The target is ATP synthase subunit delta from Ornithobacterium rhinotracheale.

Target sequence: MANYRVAKRYAKAFFEVLPSEKQEKAVQEMRDILKAFKASRDLKNFLSSPIISDEKKLNIAKSVFKDFTPETQNLVELLIQNGRAGNLKEVAKAIIERYRTINGIKKALISSAHPLSQEQLNAIVEKAQTSLGVSADKIEVVQKIDESLIGGFILRIDDTQFDASIKTRLNEIKQAFDTKKITSKI

Starting minibinder sequence: DSEERREFFEIALQFAELLLSKAKKNPTPSRIENAREAISMAERYAENDEDKEKVRRLFEELRKLI

Co-folded model of the target and the binder:
Amino acid sequence: MANYRVAKRYAKAFFEVLPSEKQEKAVQEMRDILKAFKASRDLKNFLSSPIISDEKKLNIAKSVFKDFTPETQNLVELLIQNGRAGNLKEVAKAIIERYRTINGIKKALISSAHPLSQEQLNAIVEKAQTSLGVSADKIEVVQKIDESLIGGFILRIDDTQFDASIKTRLNEIKQAFDTKKITSKI
Amino acid sequence: DSEERREFFEIALQFAELLLSKAKKNPTPSRIENAREAISMAERYAENDEDKEKVRRLFEELRKLI
Repeated sequence: MANYRVAKRYAKAFFEVLPSEKQEKAVQEMRDILKAFKASRDLKNFLSSPIISDEKKLNIAKSVFKDFTPETQNLVELLIQNGRAGNLKEVAKAIIERYRTINGIKKALISSAHPLSQEQLNAIVEKAQTSLGVSADKIEVVQKIDESLIGGFILRIDDTQFDASIKTRLNEIKQAFDTKKITSKI
Repeated sequence: DSEERREFFEIALQFAELLLSKAKKNPTPSRIENAREAISMAERYAENDEDKEKVRRLFEELRKLI
């Protein structure tokens, strides 16, 4: 609870000093930070450790993020100086979310039992674009594998969900894509 | 809400102090401008005389780098 609130405030402050032309690069760097945390439990544990000094955290952070923009490096340093190094993951998420909000970008989560081909993903996104009336550059696709789905996929955008995973409705789902009506599901 | 504004001012002030510290160590035009923008952000959210005095001192320190 406190981590989420704090992260949103750091994200706001970051964007207030960030030049608008640098927004896309900064957001990509936030995605890279999230990727680094997924790839390295040691990095997460290091930044979160109450035993490791801020000076040591700063030295390692300068090495790890040396090729990042000064704006991102300044953010990481600020978090360390404020005893908030353990919040870096949530701050990165909050920055990405704020970027999406500012730019009207919709996150399209596609869940499937097996990886979808790029052609299948493009087809799903194209139908969603037409149904929602948004351009391709305003949709960010995130694919998730959920083997508990027997077949098909689930598309979620904002609070709207289109579930094409129900076996008995495969033929009806083909027609549902043509109907272009997206409603909240109970 | 006044608690959220107070917390944001403190974060903004800390950004300003960090960026000013960096400009003091190596006063490039880019660092000076980044510090000035951060101090201006803190100024926008200053609510009382103590806040405004802190911001004014940061601007004074920044001007010494020019």

All structures and effects described here are computational predictions, judged at the binding interface, and none has been measured.

What does M41K, in the binder's second helix, do to the starting design? Predicted affinity stays about the same. Methionine lies against the target's A13, E16 and V17, whereas lysine touches only E16 and hydrogen bonds to its backbone. The polar gain may offset the lost nonpolar contact in this setting. The starting design is kept.

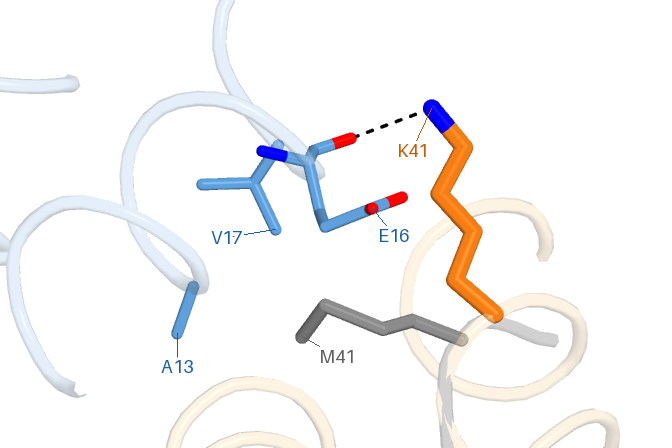
M41K beside the target's A13, E16 and V17, with the old side chain gray, the new one orange and target residues blue. Dashes in these pictures mark polar contacts in a single prediction; the text counts only contacts that most of the models share.

How does the double mutant S21A+N34R, with a mutation in each binder helix, compare? It is predicted to strengthen binding greatly. Position 21 has no steady target contact as serine or alanine. N34 has none either, but the longer arginine reaches the target's P19 and hydrogen bonds to the backbone of V17. That reach is a plausible cause, though alanine also suits helices and the mutations are not tested separately. Both are carried forward.

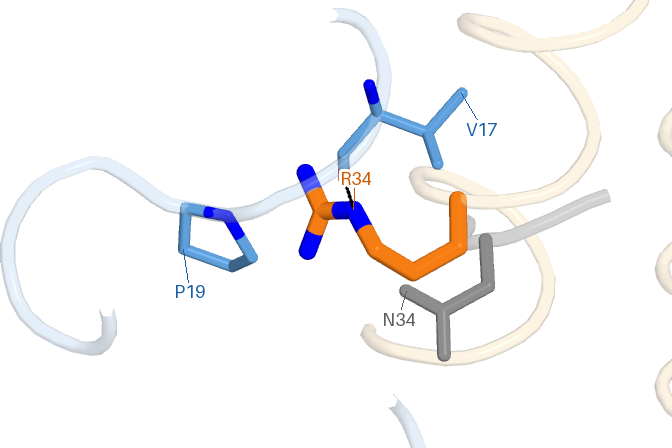
N34R with the target's V17 and P19.

What happens when that arginine becomes tyrosine, in R34Y? Predicted affinity increases. The backbone hydrogen bond goes, but the ring rests against the target's V17, P19 and E71, and the side chain hydrogen bonds to the target's K22 and E71. A flat ring tipped with a hydroxyl seems suited to this partly nonpolar, partly charged patch, at least in this design. The mutant becomes the best design so far.

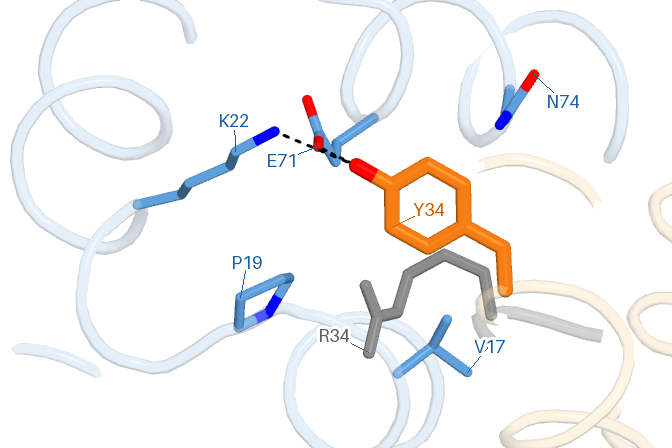
R34Y among the target's V17, P19, K22, E71 and N74.

How does valine fare at binder position 41, in M41V? The mutation is predicted to weaken binding. Methionine here contacts the target's A13 and E16, while valine contacts E16 and V17. The binder's Y34 also loses its hydrogen bond to the target's E71. A short, branched side chain probably cannot stretch toward A13 as methionine does, and M41 stays.

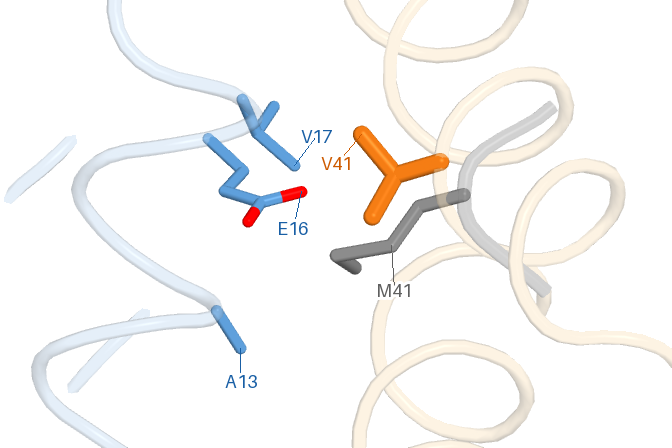
M41V with the target's A13, E16 and V17.

What about E37W, a helical turn from Y34? Predicted affinity decreases sharply. Glutamate touches the target's V17, and tryptophan adds P19, while the binder's F8 loses contact with the target's R9. The bulky ring may crowd a patch that Y34 already occupies, but the contacts alone do not explain so large a drop. E37 is retained.

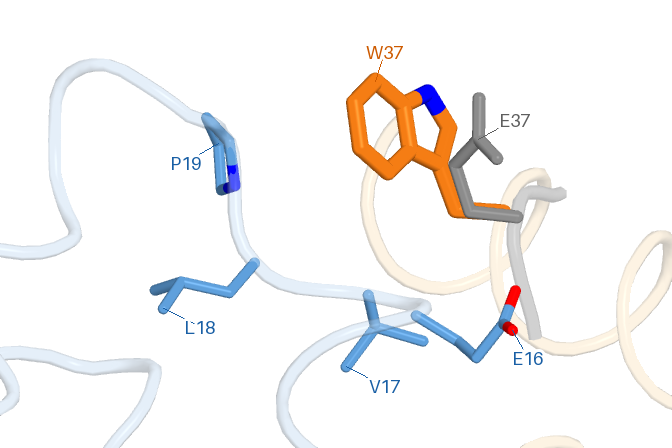
E37W near the target's E16, V17, L18 and P19.

What follows from Q14E, which swaps an amide for an acid in the binder's first helix? Binding is predicted to weaken greatly. Like glutamine, glutamate touches the target's N82 and hydrogen bonds to it, and it adds a hydrogen bond to the target's Y10. The binder's F15, however, loses the target's V17. Partly burying a charge may cost more than the new bond returns, though this is uncertain. Q14 stays.

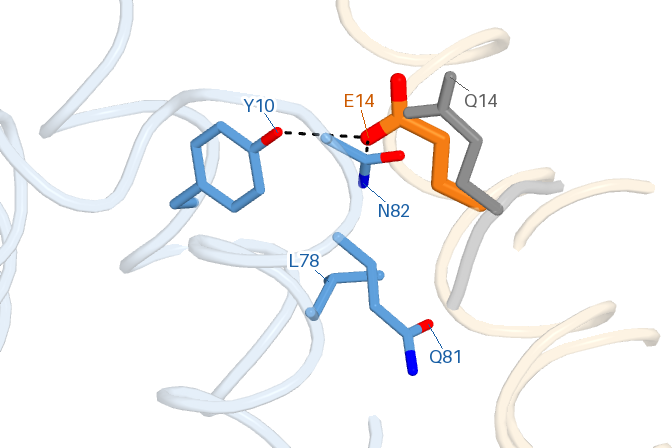
Q14E with the target's Y10, L78, Q81 and N82.

How does the neighbouring position respond to F15V? Predicted affinity decreases steeply, and the mutant cannot be placed on the target with confidence. The binder's F15 spans the target's A13, V17, N74 and L78, a mostly nonpolar surface formed by two helices. Valine is presumably too small to fill that space. The phenylalanine remains.

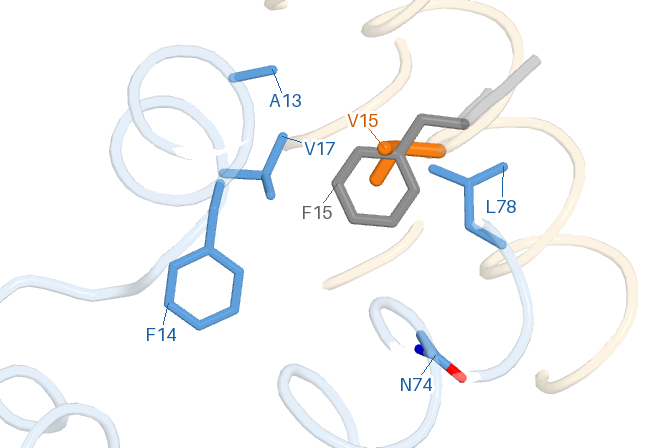
F15V among the target's A13, F14, V17, N74 and L78.

What is the effect of F8W, earlier in the same binder helix? It is predicted to weaken binding severely. Phenylalanine lies against the target's R9, K12 and A13, where the hydrocarbon stems of arginine and lysine can support a ring. Tryptophan may be too large for this spot, but the modelled complex is too uncertain to show its contacts. F8 is kept.

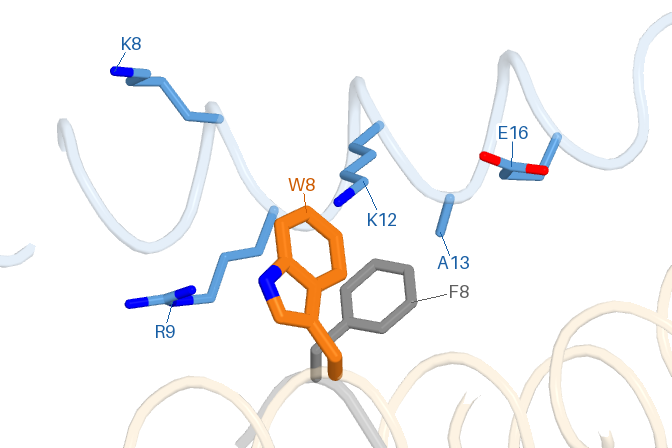
F8W beside the target's K8, R9, K12, A13 and E16.

What comes of pairing two first-helix mutations in E4A+F15W? Predicted affinity decreases by a wide margin. Alanine at position 4 only grazes the target's R9, which glutamate rested against, and the binder's F8 loses R9 too. Tryptophan keeps the target's A13, V17 and L78, gains its F14 and L75, and gives up N74. Either the looser hold on R9 or the larger ring could be responsible. Neither mutation is adopted.

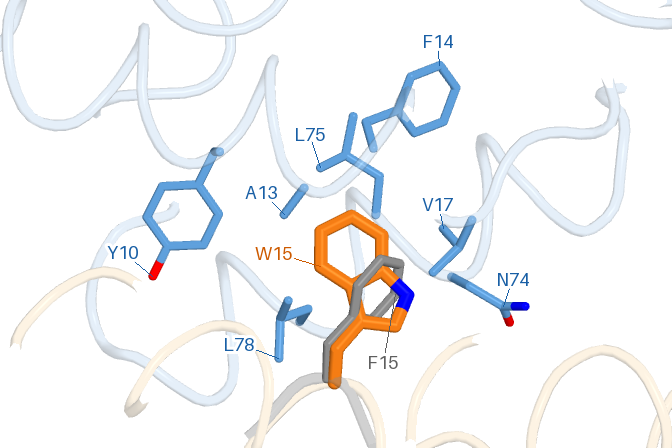
F15W among the target's Y10, A13, F14, V17, N74, L75 and L78.

What does E37D do, keeping the charge on a shorter side chain? Binding is predicted to weaken. Both acids touch the target's V17, so the contacts offer no explanation. Aspartate is generally less favorable in helices than glutamate, which might matter in the binder's second helix. The design keeps E37.

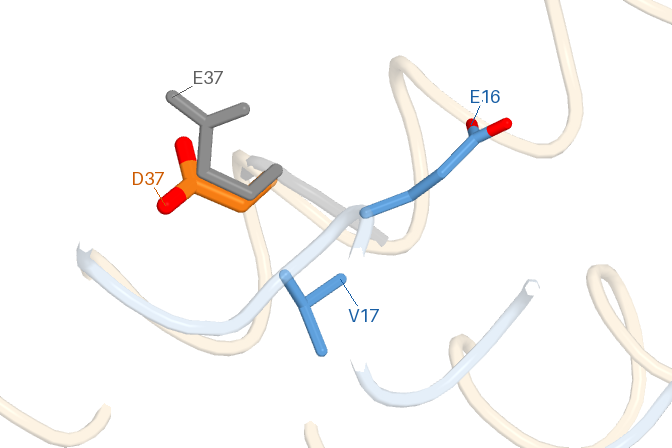
E37D with the target's E16 and V17.

How does a charge reversal in the first helix, E7K, turn out? Predicted affinity decreases drastically, and no reliable binding arrangement emerges. The binder's E7 lies against the target's R9 and forms a salt bridge with it. Lysine would put a positive charge beside that arginine, probably replacing attraction with repulsion. E7 stays.

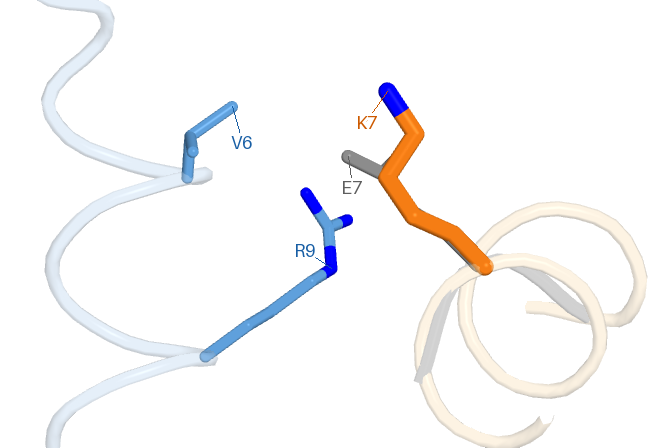
E7K, laid onto the earlier design's pose, with the target's V6 and R9.

What happens a turn further along, with I11T? This mutant is predicted to strengthen binding. Threonine keeps isoleucine's contacts with the target's R9 and Y10 and adds a hydrogen bond to R9, although the binder's E4 loses touch with that arginine. Threonine is branched like isoleucine, so it likely preserves the fit while offering a hydroxyl to a polar neighbour. This is now the best design so far.

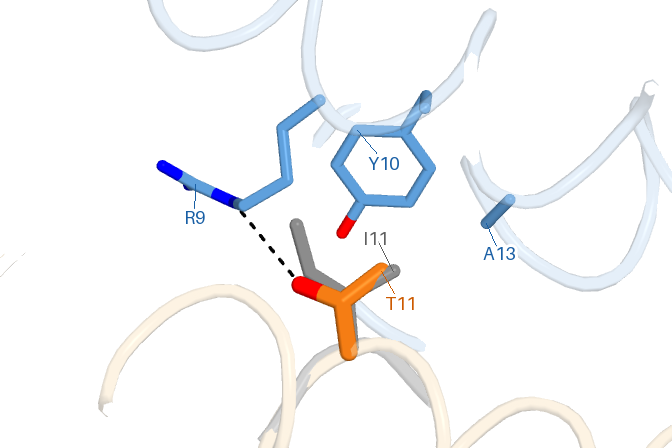
I11T with the target's R9, Y10 and A13.

With T11 in place, what does E37F do? Predicted affinity decreases. The binder's glutamate now only brushes the target's V17. Phenylalanine makes firmer contact there, but the binder's M41 loses its own contact with V17, so the ring may simply displace a neighbour. With tryptophan and aspartate also predicted to weaken binding, E37 remains.

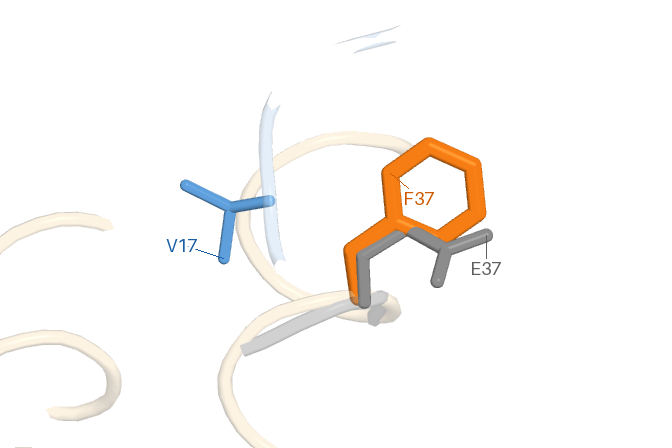
E37F beside the target's V17.

How does M41K behave in this later design? This time it is predicted to weaken binding greatly. Lysine again trades the target's A13 and V17 for a hydrogen bond to the backbone of E16. Other contacts shift too: the binder's Y45 loses its hydrogen bond to the target's K12, and the binder's F15 leaves N74 for the target's F14 and L75. The same swap was neutral at the start, so its cost appears to depend on the surrounding interface. M41 is retained.

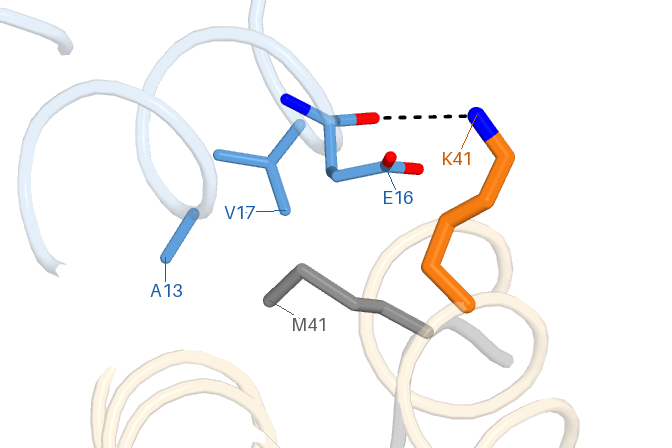
M41K in the later design, with the target's A13, E16 and V17.

What if binder position 34 returns to arginine, through Y34R? Predicted affinity is essentially unchanged. Arginine keeps the contact with the target's P19 but lacks tyrosine's hydrogen bonds to the target's K22 and E71. Those bonds therefore seem dispensable here, and tyrosine's earlier advantage is not general. What both residues share is their reach to P19. Y34 stays.

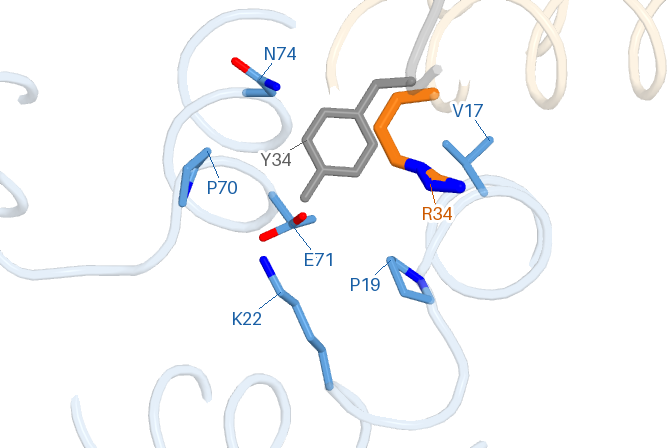
Y34R among the target's V17, P19, K22, P70, E71 and N74.

What does an aromatic ring do at binder position 18, in L18F? Binding is predicted to be about as strong as before. Leucine in the first helix contacts the target's E77 and L78, and phenylalanine extends this to N74 and Q81. Meanwhile the binder's F15 shifts from the target's V17 and N74 toward its Y10 and F14, so gains and losses may cancel. Leucine is kept.

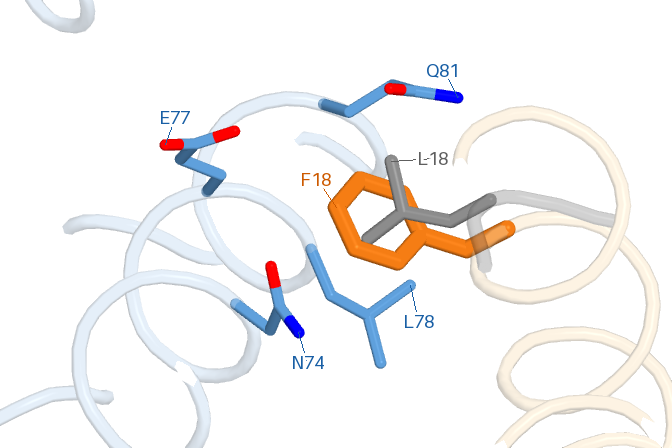
L18F with the target's N74, E77, L78 and Q81.

How do Q14E+E37F behave together? The pair is predicted to weaken binding. Glutamate at position 14 hydrogen bonds to the target's Y10 instead of N82, while touching L78 and N82, and phenylalanine again settles against the target's V17. E37F alone also lowers predicted affinity, so the share due to Q14E is unclear, and its earlier large penalty is not repeated. Neither mutation is carried forward.

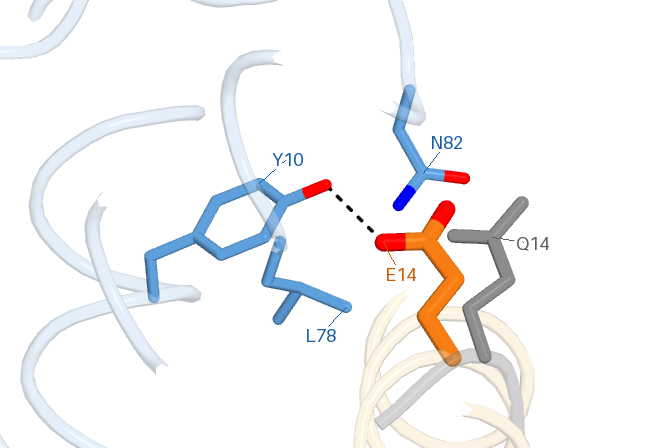
Q14E with the target's Y10, L78 and N82.

The best design overall carries I11T+S21A+N34Y relative to the start. Its predicted affinity is much higher, and its interface is modelled with confidence.

Final sequence: DSEERREFFETALQFAELLLAKAKKNPTPSRIEYAREAISMAERYAENDEDKEKVRRLFEELRKLI

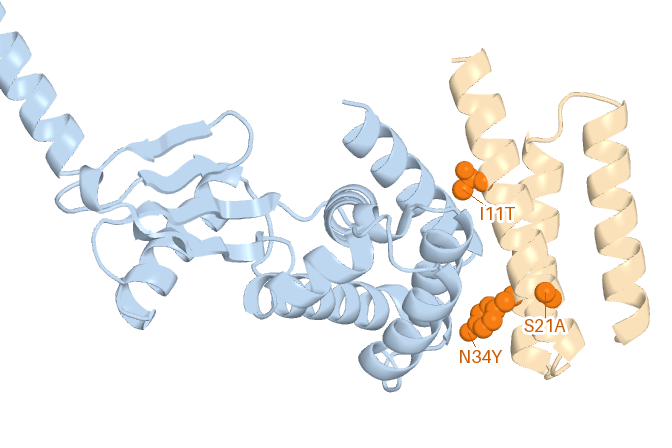
The final complex, with the target pale blue, the binder pale orange and the side chains that differ from the start as orange spheres.

For this target, the predictions favor phenylalanine at binder positions 8 and 15, the first against the target's R9, K12 and A13, the second across its A13, V17, N74 and L78. Around the target's R9, they favor an acid at position 7 and threonine at 11. Neutral glutamine at 14 suits the target's N82, and either leucine or phenylalanine at 18 can cover its E77 and L78.

On the binder's second helix, they favor tyrosine or arginine at 34 to reach the target's P19, glutamate at 37, and a long, nonpolar methionine at 41 over the target's A13, E16 and V17. The binder's K22 and R44 form salt bridges with the target's E77 and E16 respectively, and its Y45 hydrogen bonds to the target's K12 and E16, though none of these positions is varied.

The predictions argue against a positive charge at binder position 7, tryptophan at 8, an acid at 14, a small side chain at 15, aromatic rings or aspartate at 37, and valine or lysine at 41. Added contacts alone are a poor guide to predicted affinity, since a larger side chain often gains them while its neighbours lose theirs.